# Nanobody mutations against a DUF86 domain-containing protein

Target, a DUF86 domain-containing protein from Oscillatoriophycideae: MNQYLAELSEYGSITLEDYRTLRERQLAIERLIQLIVQTGIDINYQILKCLDIESPNNARDALFQIVELGILEEHLAVQLTESIKLRNLLVHLYKKIDPDIVHSSIANILRDYPRYQRSIVQYLDSLEAENG

Starting nanobody: QVQLVESGGGLVQSGDSLRLSCTASGRISSISLMGWYRQAPGKRRELVADIIGYDGIEYADSVKGRFTISRDNTKDTVYLQMNSLKPEDTAVYYCNAFNLPEGRAYWGKGTQVTVSS

Predicted starting complex, target first:
């Protein structure tokens, strides 16, 4: 996840005009968003699996199970839900999405996913401290 | 590699103010997350406030409106202005940096804040 976030941060200052006109950059940004969000979804399901918790059928409900376990704050989970919705549109509909929506989501991803990664790392570190 | 140095703690009375500072020695990415946690005796360490170099500031509900986090122009130093201090704010305050490219957290040694009634 940290490599994808670093790559996306290089586009953090891209103008909407440049985004609209540069097809290669559109594809790169859409791909990075999909990878970042999907990695978070996969991590949530893996945590639930390791805890022998029956996983919900959808990524949103799995995310809020992580909140109930105390791993993630509810405020952050609410914000992450918007990114999951965007990823679903990018993956399942195959059609072009309004480039203004995708462009505006760059800042949201760069705001939210570093805090998500920190929460996951803190949880994993707490497991090591208990075993040590 | 990265070291965090806190300063500004101390003993104050209820209603007073303190300002904490934390400076990172070493390289911290501009997209990295810096902030403050606190731990009172017998309690878990909790997030107080953090700031990310692109965007937004977050506060714990218990300190909203009383505490202010800020970051200098170099983004190597963060400050926590603590106003209207209460006895329940008594804790050791730890600086934290999450260096995003590395995916690794760094912690300061902590500075004691004690608020007497």
């Amino acid at each position: 996840m940290n490599q994808y976030l670093a790559e996306l941060s290089e586009y953090g200052s891209i103008t909407l005009e440049d985004y609209r006109t540069l097809r290669e950059r559109q594809l790169a940004i859409e791909r990075l968003i999909q990878l970042i969000v999907q990695t978070g979804i996969d991590i949530n399901y893996q945590i639930l699996k390791c805890l022998d918790i029956e996983s919900p059928n959808n990524a949103r409900d799995a995310l809020f199970q992580i909140v109930e376990l105390g791993i993630l704050e509810e405020h952050l989970a609410v914000q992450l839900t918007e990114s999951i919705k965007l990823r679903n549109l990018l993956v399942h509909l195959y059609k072009k999405i309004d480039p203004d929506i995708v462009h505006s989501s760059i800042a949201n991803i760069l705001r939210d996913y570093p805090r998500y990664q920190r929460s996951i790392v803190q949880y994993l570190d707490s497991l090591e401290a208990e075993n040590g | 590699q990265v070291q965090l140095v806190e300063s500004g703690g101390g003993l104050v009375q209820s209603g007073d103010s303190l300002r904490l500072s934390c400076t990172a020695s070493g390289r911290i990415s501009s997209i990295s997350l810096m902030g403050w946690y606190r731990q009172a005796p017998g309690k878990r360490r909790e997030l107080v406030a953090d700031i990310i170099g692109y965007d937004g500031i977050e506060y714990a509900d218990s300190v909203k409106g009383r505490f202010t986090i800020s970051r200098d122009n170099t983004k190597d130093t963060v400050y926590l202005q603590m106003n209207s201090l209460k006895p329940e704010d008594t804790a050791v305050y730890y600086c934290n940096a999450f260096n995003l490219p590395e995916g690794r957290a760094y912690w300061g040694k902590g500075t004691q804040v004690t608020v007497s009634s």

The site was mostly helical, comprising the target's Leu110 to Asp125 stretch, its N-terminal helix and a patch around Glu73. Residues are numbered sequentially along each chain. All structures and binding effects came from computation rather than experiment.

Initially, the binder's Asp50 formed salt bridges with the target's Arg115 and Arg118, and binder Leu33 lay against both. In CDR3, Phe98 rested on target Gln117, Arg118 and Val121, and Leu100 on target Leu5 and Pro114. Each trial modified the baseline, the best design up to that point.

## The CDR1 and CDR3 surface

The predicted affinity conferred by F98H/L100G trailed that of the baseline. No reliable binding geometry emerged. Histidine is more polar than phenylalanine and glycine has no side chain, so the pair probably stripped nonpolar cover from the target's Val121, Leu5 and Pro114.

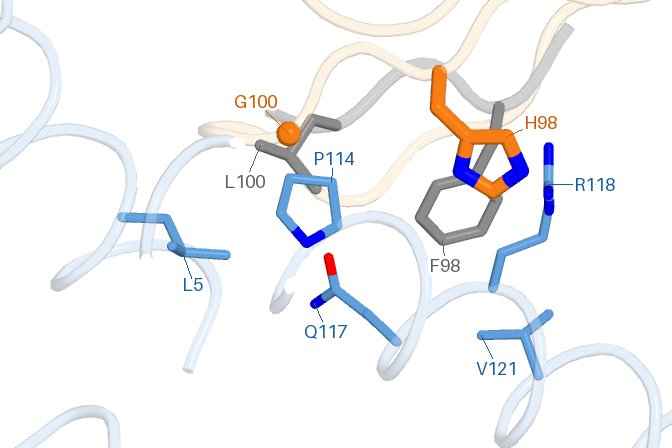
F98H/L100G beside target Leu5, Pro114, Gln117, Arg118 and Val121, with old side chains gray, new ones orange and target residues blue. Only one of the repeated predictions is pictured each time, with dashes for its possible hydrogen bonds; only those that persist from model to model count as bonds in the text.

The computed effect of L33Q/F98W on binding was unfavorable. Again the variant could not be placed with confidence. Glutamine put a polar group where leucine had lain along the target's arginines, and tryptophan may have been too bulky beside Val121, but the two effects could not be separated.

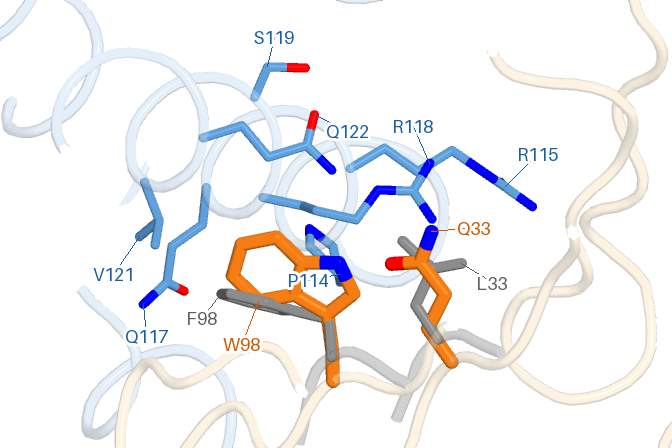
L33Q/F98W laid onto the earlier design's pose, near target Arg115, Gln117, Arg118 and Val121.

## CDR2 and the Arg115 patch

Our calculations indicated that G56N/G103Q favored complex formation. In CDR2, Asn56 kept glycine's backbone hydrogen bond to target Arg115, and added a second bond to that residue and another to the backbone of target Leu110. Gln103 in CDR3 only grazed the target, as glycine had, making the new amide at 56 the likelier contributor. Both mutations entered the baseline.

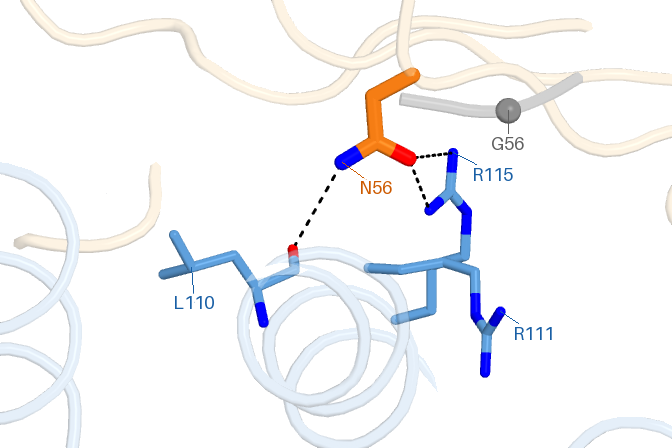
G56N with target Leu110, Arg111 and Arg115.

With I52L/N56I, the baseline was expected to remain the better binder. Leu52 still touched target Pro114 but no longer Arg115. Ile56 met target Arg111 and kept the backbone bond to Arg115, but could not make asparagine's two other hydrogen bonds. These losses apparently outweighed the new packing, which also included binder Gln103 against target Asn2.

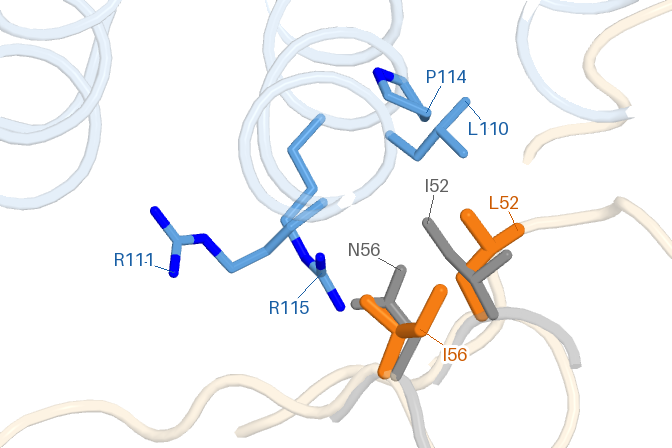
I52L/N56I with target Leu110, Arg111, Pro114 and Arg115.

## The face over Arg115 and Arg118

L33D/F98L sharply lowered predicted affinity. The model gave no dependable pose. Aspartate might seem suited to two target arginines, but it removed a nonpolar surface and added charge near the binder's own Asp50. Leucine meanwhile replaced the broad ring at 98, so either change could have been responsible.

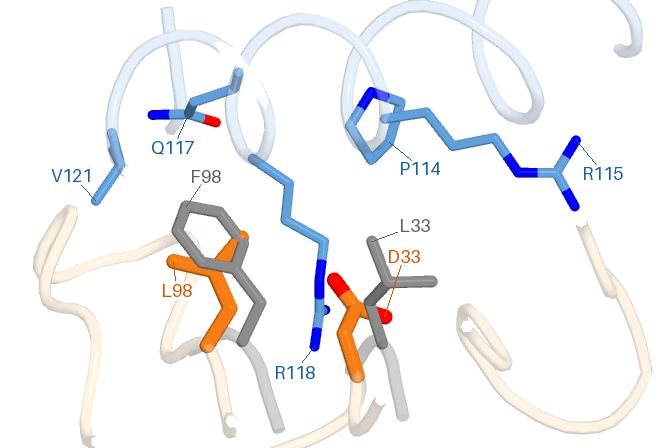
L33D/F98L with target Pro114, Arg115, Gln117, Arg118 and Val121.

For L33I/E58A, the predicted outcome was a gain of affinity. Ile33 in CDR1 retained both target arginines and also reached Pro114, suggesting that its branching fitted this surface better. Ala58 in CDR2 lay against Arg115 just as glutamate had, and that glutamate had formed no salt bridge to lose. Binder Leu100 also picked up contact with target Leu5. The pair was carried forward.

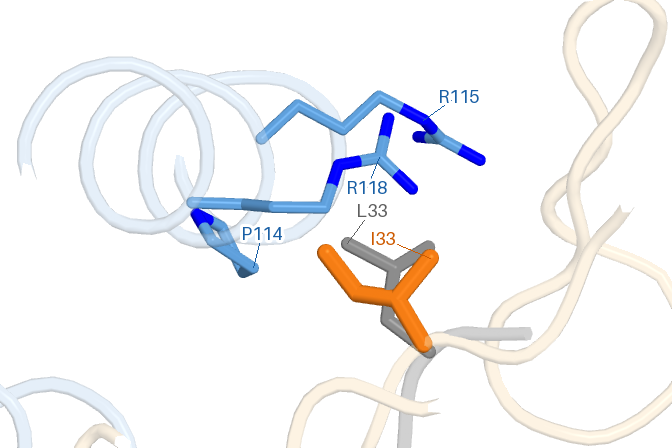
L33I with target Pro114, Arg115 and Arg118.

The modelled affinity of I57V/A58R/F98Y fell below the baseline's. Arg58 formed a salt bridge with target Glu73 but brought positive charge close to Arg115 and Arg118, a plausible source of repulsion. Tyr98 kept target Arg118 and Val121 while losing Gln117. Position 57 stayed peripheral, and binder Asn56 lost its bond to the target's Leu110 backbone.

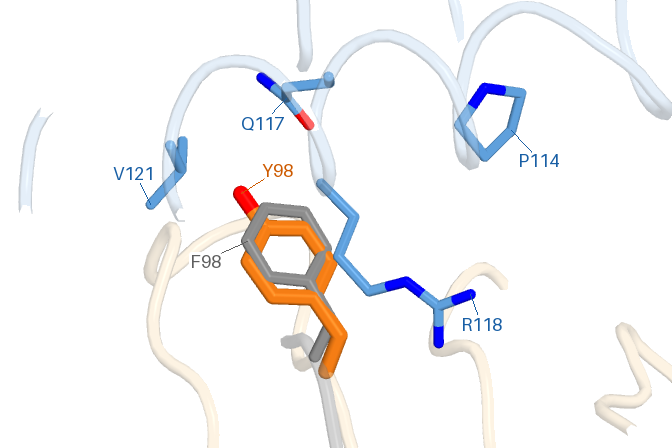
F98Y with target Pro114, Gln117, Arg118 and Val121.

## CDR3 and the N-terminal helix

A58R/L100N had an unfavorable computed effect on binding. Arg58 again paired with target Glu73 while approaching the two arginines. Asn100 made hydrogen bonds to target Gln117 and the Pro114 backbone, but gave up leucine's packing against Leu5 and Gln117. Both charge repulsion and lost nonpolar contact may have contributed.

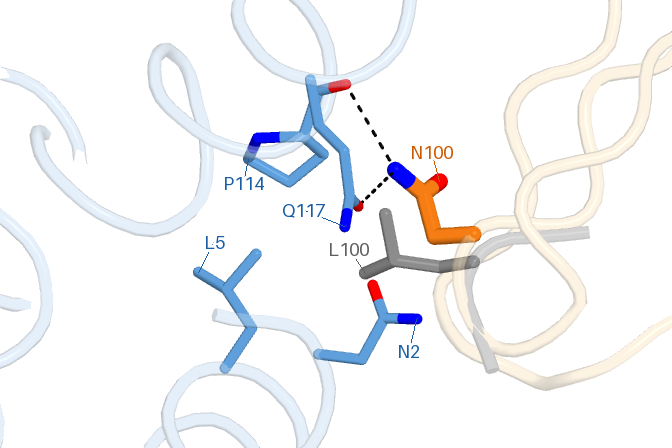
L100N with target Asn2, Leu5, Pro114 and Gln117.

Our calculations indicated that L100Q disfavored complex formation. Gln100 hydrogen-bonded to target Gln117 and the Asn2 backbone, but no longer lay against Leu5 or Pro114. As a lone mutation, it gave the clearest evidence that leucine's fit on this nonpolar patch was worth more than added polar bonds.

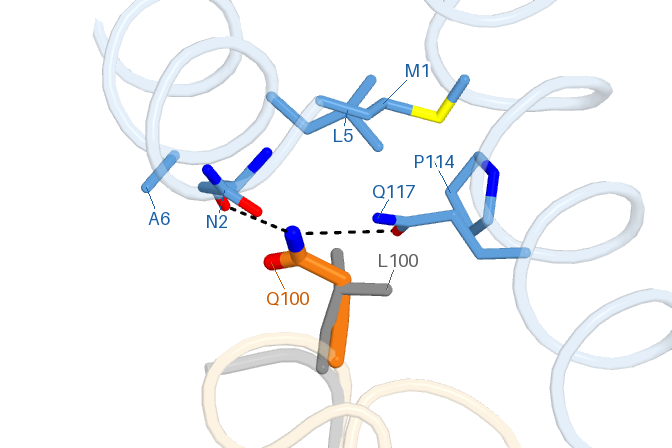
L100Q with target Asn2, Leu5, Pro114 and Gln117.

The baseline was predicted to outperform I51L/I52A/Q103Y by a wide margin. The variant's placement was uncertain, leaving only the old contacts to reason from. Binder Ile51 had scarcely reached the target, Ile52 had covered target Pro114 and Arg115, and Gln103 had rested on target Gln117. Truncating 52, enlarging 103 or disturbing CDR2 through 51 could each have mattered.

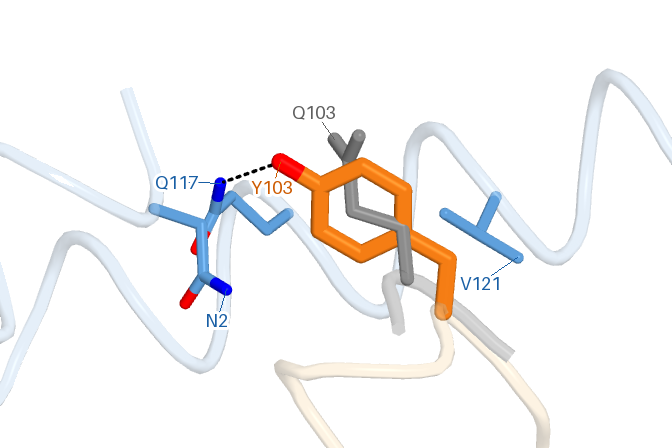
Q103Y with target Asn2, Gln117 and Val121.

N96S/L100Y reduced the expected affinity. Tyr100 covered target Met1, Asn2, Leu5, Pro114 and Gln117, with hydrogen bonds to Gln117 and the Asn2 backbone. Ser96 lost only asparagine's marginal contact with target Arg118 and Gln122. The contacts did not explain the decline, a reminder that touching more residues need not mean a better fit.

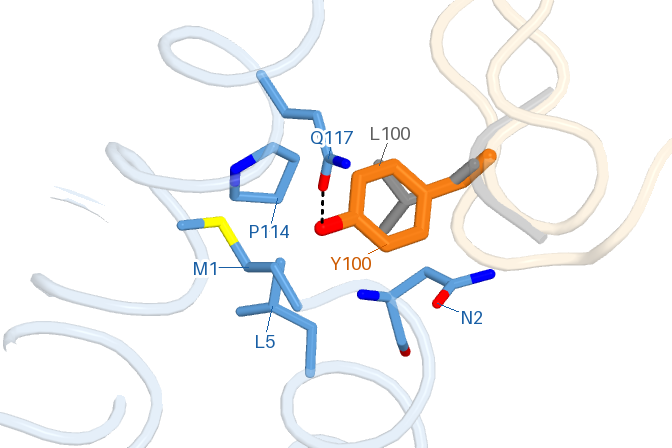
L100Y with target Met1, Asn2, Leu5, Pro114 and Gln117.

## The edges at Gln122 and Asn2

The prediction for I28T/P101S/A105N was a gain of affinity. Ala105 in CDR3 had made no lasting contact, whereas Asn105 packed against target Gln122 and hydrogen-bonded to it, as two amides readily can. Framework Trp107 also met Gln122. Ser101 preserved proline's backbone bond to target Asn2, position 28 stayed off the interface, and binder Asn56 lost its bond to target Leu110. The Gln122 contacts were the most plausible source of the gain, and all three mutations were kept.

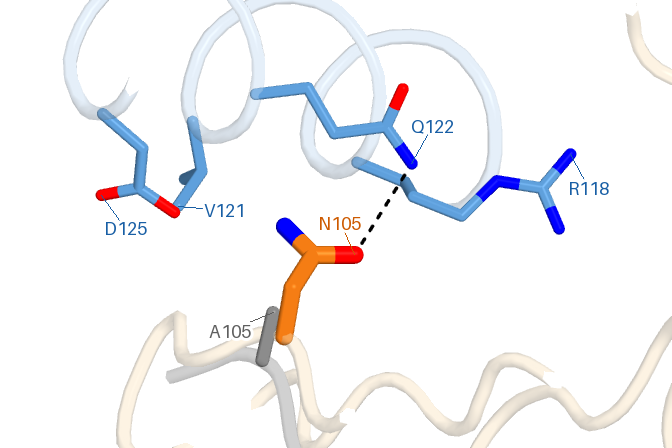
A105N with target Arg118, Val121, Gln122 and Asp125.

The predicted affinity conferred by I51T/S101R roughly equaled that of the baseline. Thr51, like isoleucine, only brushed target Arg115, and Arg101 made the same backbone bond to target Asn2. That bond needed no particular side chain, which probably explained the tolerance. Neither mutation was retained.

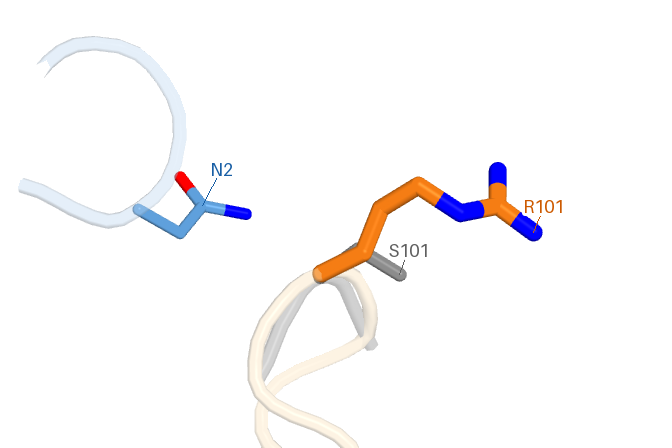
S101R with target Asn2.

## Around Pro114 and Arg115

The computed effect of I52D on binding was favorable. Asp52 gave up isoleucine's contact with target Pro114 but stayed against Arg115 and formed a salt bridge with it. The binder's Tyr37, Tyr54 and Gln103 gained packing with target Gln122, Leu110 and Asn2, respectively, while Asn56 lost one hydrogen bond to Arg115. Charge pairing, which neither leucine nor alanine could offer at 52, likely drove the gain. This variant became the baseline.

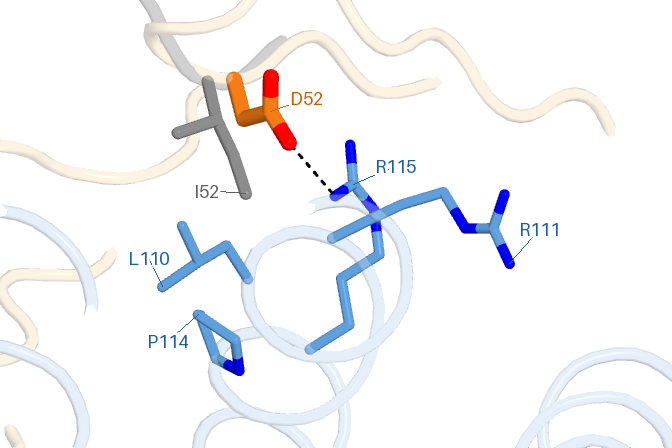
I52D with target Leu110, Arg111, Pro114 and Arg115.

Our calculations indicated that F98Q/L100Y strongly disfavored complex formation. No trustworthy arrangement of the complex was found. Glutamine removed the ring covering target Gln117, Arg118 and Val121, and tyrosine replaced the leucine that spanned Asn2, Leu5, Pro114 and Gln117. Altering both nonpolar contacts together probably left CDR3 poorly seated.

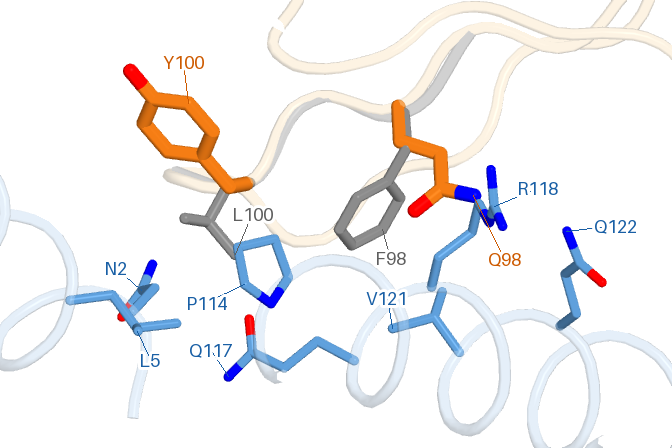
F98Q/L100Y laid onto the earlier design's pose, near target Leu5, Pro114, Gln117, Arg118 and Val121.

## The complete interface

The best design carried I28T/L33I/I52D/G56N/E58A/P101S/G103Q/A105N. It was predicted to bind far better than the starting nanobody, with a confidently modelled interface.

Final sequence: QVQLVESGGGLVQSGDSLRLSCTASGRTSSISIMGWYRQAPGKRRELVADIDGYDNIAYADSVKGRFTISRDNTKDTVYLQMNSLKPEDTAVYYCNAFNLSEQRNYWGKGTQVTVSS

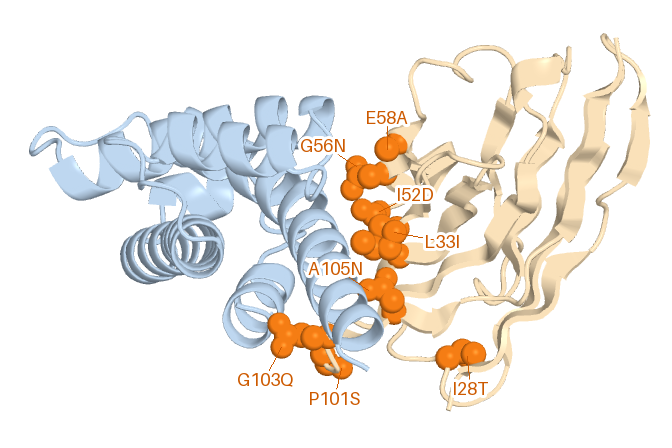
The final complex, with the target pale blue, the binder pale orange and side chains that differ from the start as orange spheres.

The predictions favored a binder that met the target's Arg115 and Arg118 with aspartates at 50 and 52, alongside a branched nonpolar isoleucine at 33. They favored keeping Phe98 over the target's Gln117, Arg118 and Val121, and Leu100 over its Leu5 and Pro114. Every variant replacing either fared worse, although Phe98 was never changed alone.

At the edges, the better designs had asparagine at 56 near target Arg111 and Arg115, and at 105 against target Gln122, which framework Tyr37 and Trp107 also contacted. Alanine sufficed at 58, and 101 tolerated varied side chains. The predictions argued against polar replacements for Leu100 and, less firmly because other mutations accompanied them, against polar residues at 33 and positive charge at 58 beside the target's arginines.